Tuning a minibinder against an Lrp/AsnC family regulator

A phenylalanine projects from a helix of the target, beside a beta strand lined with hydrophobic side chains. The target is an Lrp/AsnC family transcriptional regulator from Thiothrix sp., possibly a single domain of it, and the binder is a 63-residue miniprotein. All structures and binding outcomes here are computational predictions, not experimental measurements.

Target sequence: MKQARLDATDIRILRIMQSSPELNIHEIGERVGLSHTPCWRRLRRLRDSGVVCGRVWLLDPEQVGLDVTIFVSVRLKSHTSELLESFEQATLDIPEILQCYSMSGEFDYLLRVVVASEIKRTTCLPI

Starting binder: EDIDANIYPEDEDDVKAVLDVILPLVDEFDGVEFIVYFPGDGTVLRIRKENGRLFIRLRRRRR

In silico complex, binder last:
Amino acid sequence: MKQARLDATDIRILRIMQSSPELNIHEIGERVGLSHTPCWRRLRRLRDSGVVCGRVWLLDPEQVGLDVTIFVSVRLKSHTSELLESFEQATLDIPEILQCYSMSGEFDYLLRVVVASEIKRTTCLPI
Amino acid sequence: EDIDANIYPEDEDDVKAVLDVILPLVDEFDGVEFIVYFPGDGTVLRIRKENGRLFIRLRRRRR
């Protein structure tokens, strides 16, 4: 296990990467007071150390045909660690279940489920 | 209780789509209750499997 040491400038860079992922190195540097080269060195170190572990594209669900969001409340029969872990793992295996939130109170989990609607999408591909 | 003969909504697309997603969980986890809230018409689906039997209730809400 590696422990990364982050200074205040590193933290600002990481926050910018999360909120404005389209910015290039120069633009990130301008916001944190660095020119291209020292900004690039920090970004490389953050990636090489594993602090930045990946990048994902955020998609508009409606434009890819996943335009119905449904919430499902879940109440388990028991709360043993084995059942809780097994349930959480099972939700990870279902791609339409985007998030599984652990709850307190009457329900144990809230699932956010996205499914395709039956709305026709062929009109987007006329000749 | 057994599967209720209450009428499913004729708009089966959304209900079927959600059932296809959660049925593997319903089948795998006995006694776990799932409560589905449909955003359009306020329909609520309650489903669980208990002792190998499916219990399904569907209720529409109107103003």
């Amino acid at each position: 296990m590696k422990q990364a040491r982050l200074d205040a400038t590193d933290i600002r860079i990481l926050r910018i990467m999360q909120s404005s992922p389209e910015l290039n190195i120069h633009e990130i540097g301008e916001r944190v007071g660095l020119s291209h080269t020292p900004c690039w060195r920090r970004l490389r170190r953050l990636r090489d150390s594993g602090v930045v572990c990946g990048r994902v594209w955020l998609l508009d669900p409606e434009q890819v045909g996943l335009d119905v969001t449904i919430f499902v409340s879940v109440r388990l029969k028991s709360h043993t660690s084995e059942l809780l872990e097994s349930f959480e793992q099972a939700t990870l295996d279902i791609p339409e279940i985007l998030q599984c939130y652990s709850m307190s109170g009457e329900f144990d989990y809230l699932l956010r489920v996205v499914v395709a609607s039956e709305i026709k999408r062929t009109t987007c591909l006329p000749i | 209780e057994d599967i209720d003969a209450n009428i499913y909504p004729e708009d089966e697309d959304d209900v079927k789509a959600v059932l296809d997603v959660i049925l593997p969980l319903v089948d795998e986890f006995d006694g776990v209750e799932f409560i589905v809230y449909f955003p359009g018409d306020g329909t609520v689906l309650r489903i669980r499997k208990e002792n190998g039997r499916l219990f399904i209730r569907l209720r529409r809400r109107r103003r």

That phenylalanine is the target's Phe87, which meets Leu25, Phe29 and Phe34 of the binder. The binder's first strand pairs with the target's strand through backbone hydrogen bonds to Phe71, Ser73 and Arg75, while its first helix lies over the adjoining hydrophobic surface. Each round mutates the best design so far, called the parent. Below, residues numbered 60 and above belong to the target, and lower numbers to the binder.

Round 1 combines Val21Ile, Gly31Ala, Val32Lys and Glu33Asp, which the model finds unfavorable to binding. On the helix, Ile21 trades contact with the target's Ile97 for Val115. On the strand, Ala31 meets Leu76 and Asp33 forms a salt bridge with Arg75, but Lys32 leaves Leu76 for Arg75 and Lys77. Placing a positive charge among basic residues may be the cost, though no mutation is isolated.

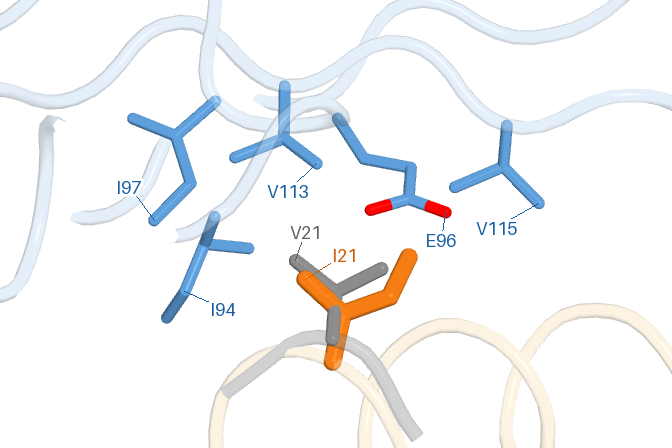
Val21Ile near the target's Glu96, Ile97, Val113 and Val115, with the old side chain gray, the new one orange and target residues blue. Throughout, dashed lines are the polar contacts of just the one model drawn; a bond that most other predictions lack is treated as absent in the text.

Round 2 tries Val21Ala, and the variant is predicted to bind about as well as the parent. Alanine keeps the contact with Glu96 but no longer reaches Ile97 or Val113, suggesting that those contacts add little. The starting design remains the parent.

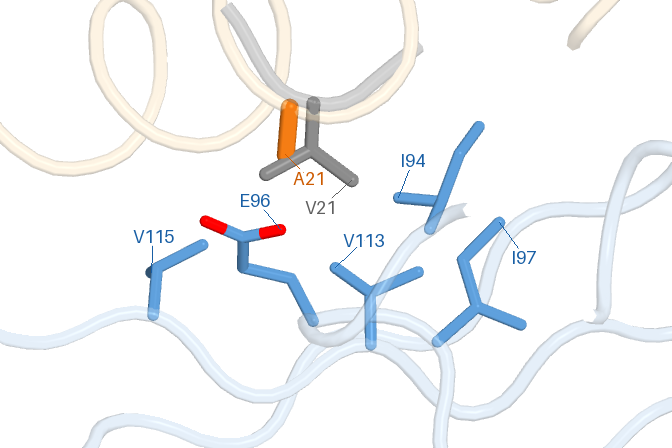
Val21Ala beside the target's Glu96, Ile97 and Val113.

Round 3 introduces Ala17Leu on the helix, and computed affinity roughly matches the parent's. Alanine touches only Val115, whereas leucine also reaches Ala116, Ser117 and Glu118. This extra surface is partly polar and may offer a leucine little reward.

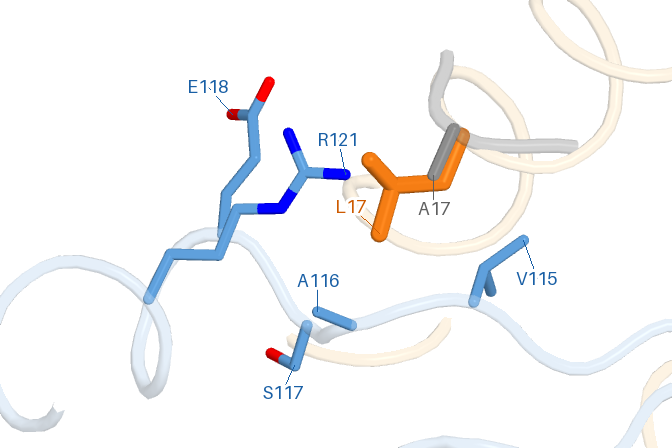
Ala17Leu beside the target's Val115, Ala116, Ser117 and Glu118.

In round 4, with Asp13Asn, Ile35Leu, Tyr37Phe and Phe38Leu, the modeled interaction is preserved. Asn13 removes a negative charge near Glu118, while Leu38 loses most of the phenylalanine's contact with Ile70. Leu35 still rests against Phe107, and positions 35 and 37 keep their backbone hydrogen bonds. The changes may each be mild, or may cancel.

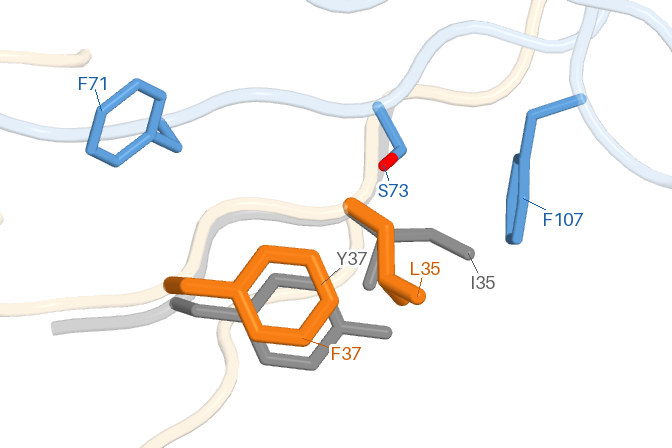
Ile35Leu and Tyr37Phe with the target's Phe71, Ser73 and Phe107.

Round 5 brings Val18Gln, Val21Asn, Ile35Val and Tyr37Glu, which together reduce predicted affinity. Gln18 moves from Ile70 to Val115, and Asn21 gives up Ile97 while hydrogen bonding to the backbone of Val114. Val35 keeps its contacts, but Glu37 loses the backbone bond to Phe71. Polar groups pay to shed their water against a hydrophobic surface, which may outweigh the new bond.

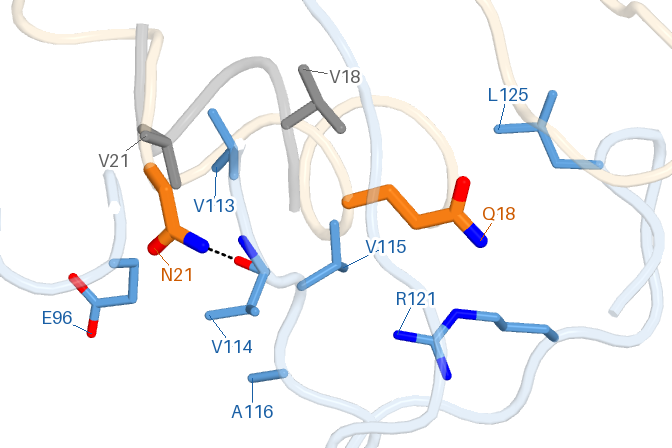
Val21Asn and Val18Gln near the target's Glu96, Val113, Val114 and Val115.

Round 6 tests Ile22Leu, which appears favorable to binding in the model. From the binder's helix, isoleucine only grazes Val72 on the target's strand, whereas leucine settles against it. The two are equal in size, but leucine branches farther from the backbone and probably fits this space better. Gly31 also gains a backbone hydrogen bond to Lys77, while Tyr37 loses its bond to Phe71. This variant becomes the parent.

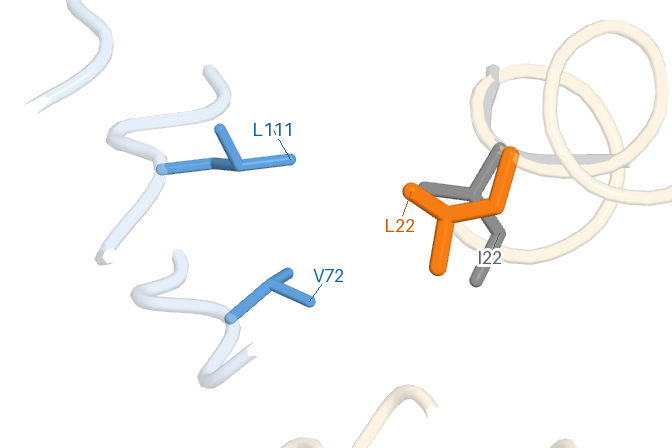
Ile22Leu with the target's Val72 and Leu111.

Round 7 repeats Val21Ala in the new parent, and the variant is predicted to be essentially no different in binding. Again Ile97 and Val113 drop out of reach while Glu96 stays in contact, reinforcing the idea that this position needs little bulk. The parent keeps its valine.

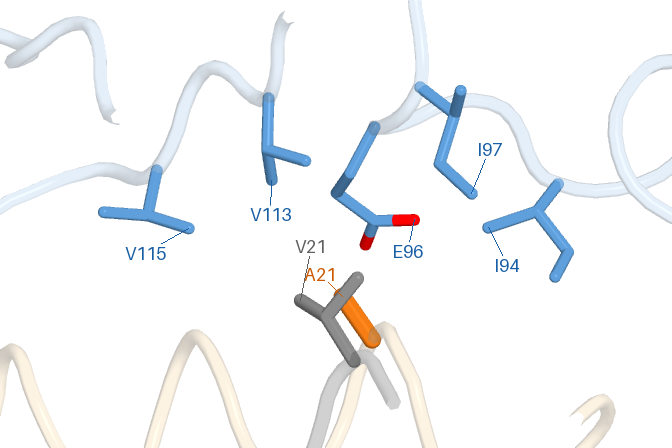
Val21Ala near the target's Glu96, Ile97 and Val113.

Round 8 combines Asp14Ser, Lys16His, Phe34Lys and Tyr37Met, and computed affinity falls far below the parent's. The binder shifts on the target. Phe34 sits among Val72, Val74 and Phe87 in the parent, but Lys34 abandons them, forming a salt bridge with Glu106 close to the like charge of Arg75. Met37 meets Ile70 and Val72, while positions 14 and 16 contribute little contact. Vacating the hydrophobic center is the likeliest cause.

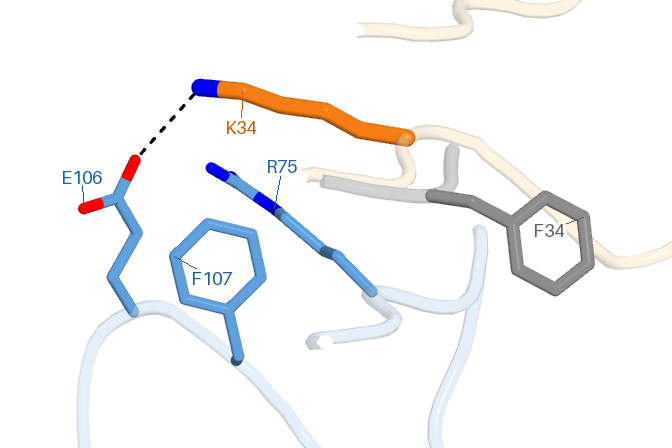
Phe34Lys with the target's Arg75, Glu106 and Phe107, the old binder overlaid on the new pose.

In round 9, with Val36Leu, the modeled interaction is greatly weakened. Both side chains contact Val72. Elsewhere Tyr37 regains its backbone bond, Val21 loses Ile97, and Glu50 loses a salt bridge to Lys77, none of which readily explains so large a drop. Leucine may crowd the space, and it favors strands less than valine does.

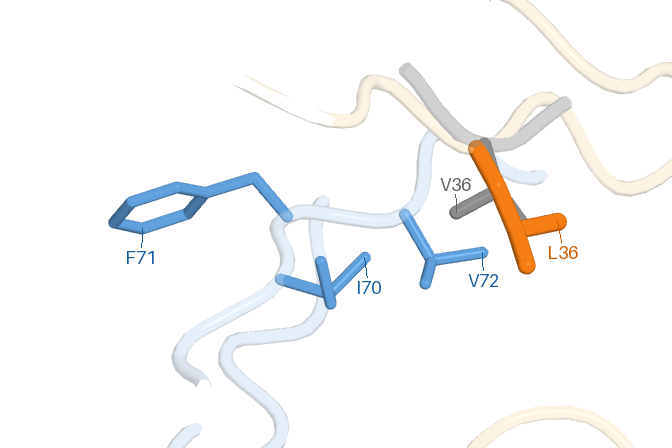
Val36Leu beside the target's Ile70, Phe71 and Val72.

Round 10 introduces Phe29Glu, Gly31Lys, Glu33Gln and Phe38Arg, which sharply reduce predicted affinity. From a binder loop, Phe29 covers Leu83, Ser86, Phe87 and Ala90 on the target's helix, and glutamate holds none of them. Gln33 loses the parent's salt bridge with Arg75, Lys31 lies against Lys77, and Arg38 meets Val68 and Ile70. Losing the aromatic cover probably matters, but the unfavorable charge changes could share the blame.

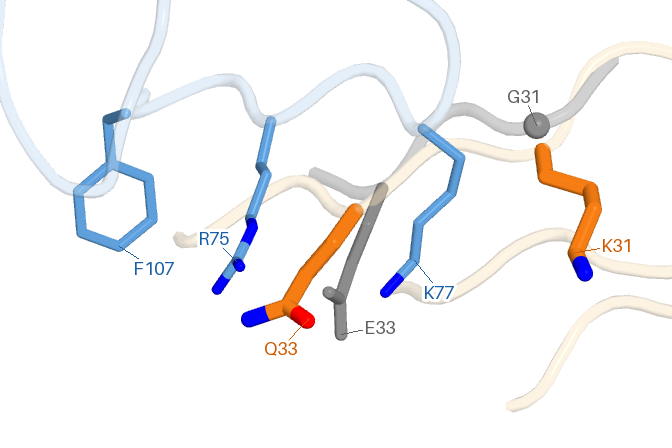
Glu33Gln and Gly31Lys with the target's Arg75, Lys77 and Phe107.

Round 11 makes Phe29Tyr, which the model finds unfavorable to binding. Tyrosine keeps the ring's contacts and adds hydrogen bonds to Ser86, including its backbone. Meanwhile Leu25 loses Thr91, and Gly31 loses its bond to Lys77. Accommodating the hydroxyl may disturb the surrounding fit, and a new hydrogen bond need not repay that cost.

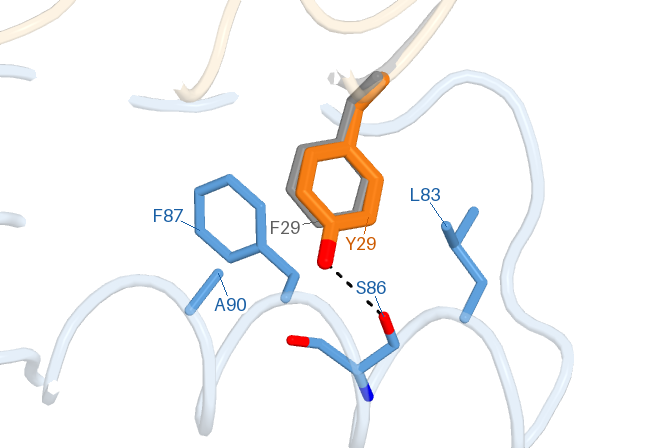
Phe29Tyr against the target's Leu83, Ser86, Phe87 and Ala90.

Round 12 tries Ile35Thr, and the variant is predicted to be a weaker binder than the parent. The backbone bond to Ser73 survives, but the smaller, more polar threonine loses contact with Phe107. This strand position seems to benefit from a hydrophobic side chain against that ring.

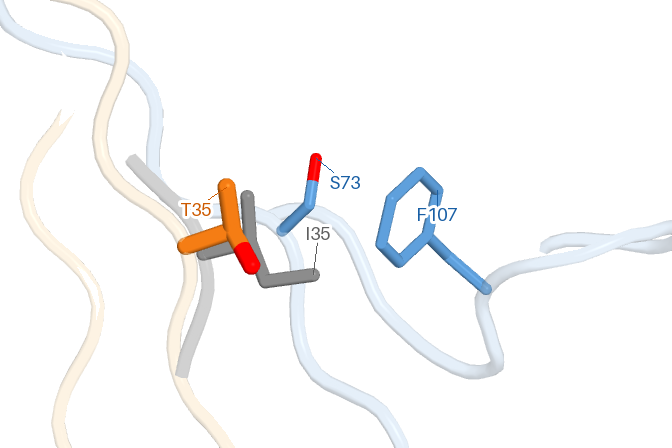
Ile35Thr with the target's Ser73 and Phe107, the old binder overlaid on the new pose.

Round 13 introduces Asp13Ala, and computed affinity is about level with the parent's. Aspartate only brushes Lys120 in this parent, while alanine rests against Glu118. This helix position lies at the rim of the interface, where its charge apparently matters little.

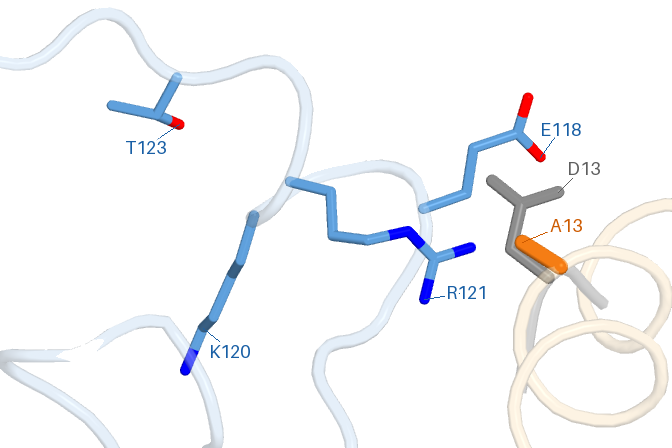
Asp13Ala near the target's Glu118 and Lys120.

In round 14, with Val32Ala, the modeled interaction is maintained. Alanine still touches Leu76, so a small nonpolar group seems sufficient to match valine here. Bonds to Lys77 disappear while Tyr37 regains its bond to Phe71, with no clear net effect. The Ile22Leu design remains the parent.

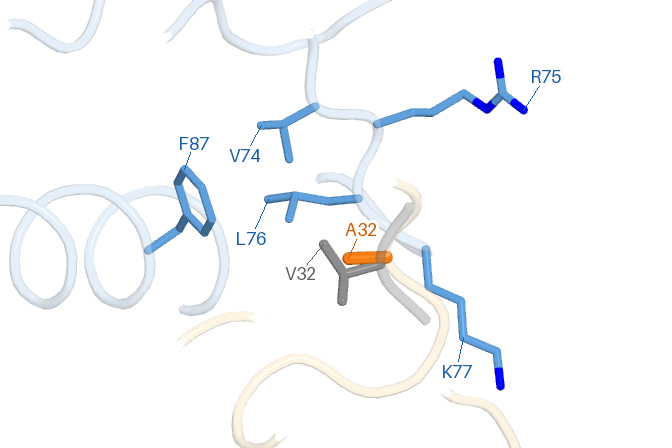
Val32Ala near the target's Val74, Leu76 and Phe87.

Round 15 combines Leu22Lys, Leu25Gln, Glu28Arg and Phe34Leu, which greatly reduce predicted affinity. The pose shifts, and Lys22 leaves Val72. Gln25 touches Leu76 and Phe87 but gives up Ala90, Thr91 and Ile94. Leu34 keeps Val72 and Val74 without reaching Phe87, and position 28 stays peripheral. Replacing the helix's hydrophobic leucines with polar residues is a plausible cause.

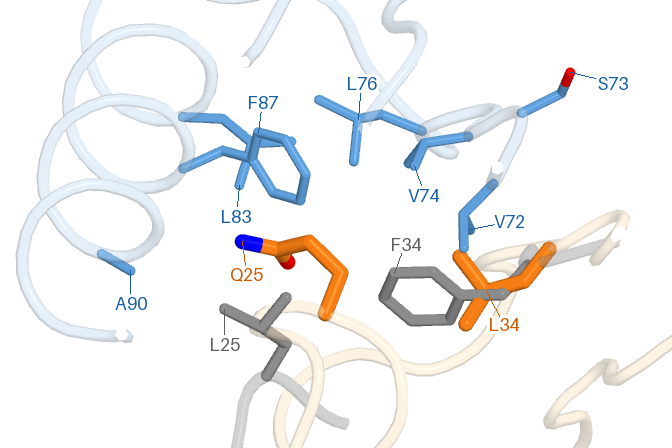
Leu25Gln and Phe34Leu among the target's Val72, Val74, Leu76, Phe87 and Ala90.

Round 16 tests Asp13Tyr, Ala17Thr, Leu25Tyr and Glu33Ser, which the model finds highly unfavorable to binding. No reliable bound arrangement emerges, so new contacts cannot be read. Tyrosine may be too bulky for the space Leu25 fills beside Phe87 and Ile94, and serine cannot keep the salt bridge to Arg75, but the cause is uncertain.

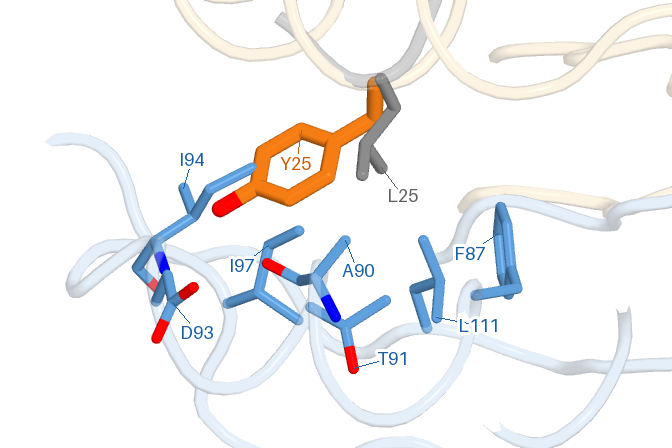
Leu25Tyr near the target's Phe87, Ala90, Thr91 and Ile94, the variant overlaid on the earlier design's pose.

Round 17 makes Leu22Ala, and the variant is predicted to be a far weaker binder than the parent. Alanine cannot reach Val72, and the nearby Leu25 loses Thr91. Together with round 6, this suggests that filling the space over Val72 matters a great deal.

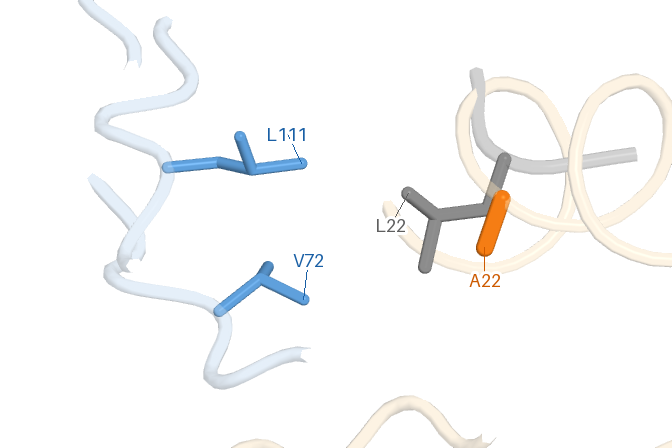
Leu22Ala with the target's Val72 and Leu111.

Round 18 brings Asp13Ala, Lys16Arg, Phe34Leu and Ile35Thr, and computed affinity decreases relative to the parent. Ala13 and Arg16 make no lasting contact, Leu34 loses Phe87, and Thr35 loses Phe107. Since Ile35Thr is predicted to be unfavorable on its own, it could account for the drop, leaving the effect of Phe34Leu unresolved.

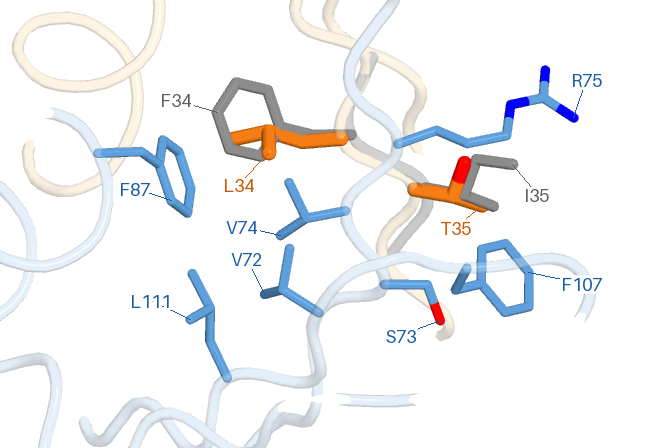
Phe34Leu and Ile35Thr with the target's Val72, Val74, Phe87 and Phe107.

In round 19, with Val18Ala, Val32Ile, Phe34Leu and Gly40Arg, the modeled interaction is strengthened. Leu34 again gives up Phe87, but Ile32 now extends beyond Leu76 to reach Val74 and Phe87, perhaps filling the space the ring leaves. In the loop after the strand, Arg40 forms salt bridges with Asp60 and Glu62, where glycine has no steady contact. Ala18 largely withdraws from Ile70. The gain cannot be assigned to any one mutation, and all four are carried forward.

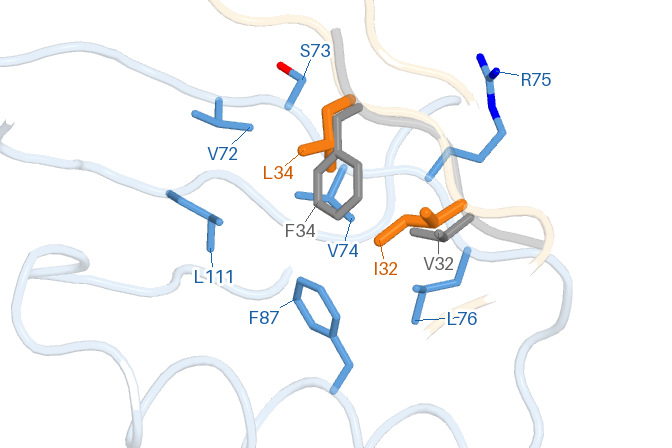
Phe34Leu and Val32Ile among the target's Val72, Val74, Leu76 and Phe87.

This variant is the best design overall, carrying Val18Ala, Ile22Leu, Val32Ile, Phe34Leu and Gly40Arg. Its interface is modeled with confidence, and it is predicted to bind far better than the starting design.

Final binder: EDIDANIYPEDEDDVKAALDVLLPLVDEFDGIELIVYFPRDGTVLRIRKENGRLFIRLRRRRR

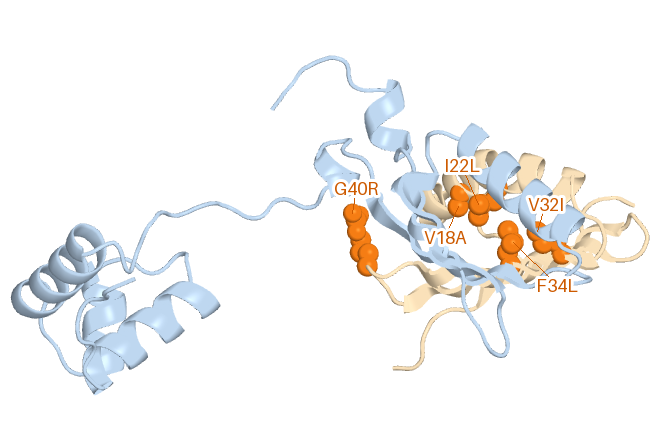
The whole final complex, with the target pale blue, the binder pale orange and side chains that differ from the start as orange spheres.

Against this target, the predictions favor a binder strand paired with Phe71, Ser73 and Arg75, flanked by closely fitted hydrophobic side chains. They prefer leucine at binder position 22 and valine at 36, both against Val72, and phenylalanine at 29 over the helix bearing Phe87. Position 35 does best with an aliphatic residue that reaches Phe107. Leucine at 25 and a hydrophobic pair at 32 and 34, covering Val74, Leu76 and Phe87, also look desirable, although that evidence comes mainly from combined mutations.

At the edges, the best model uses complementary charges, with Glu33 facing Arg75 and Arg40 facing Asp60 and Glu62, though neither is tested alone. Positions 13, 17 and 21 tolerate the single substitutions tried. The predictions argue against charged or polar groups in the hydrophobic center, shrinking position 22, enlarging 36, and adding a hydroxyl at 29 or 35. They reward a close fit more consistently than extra contacts or hydrogen bonds.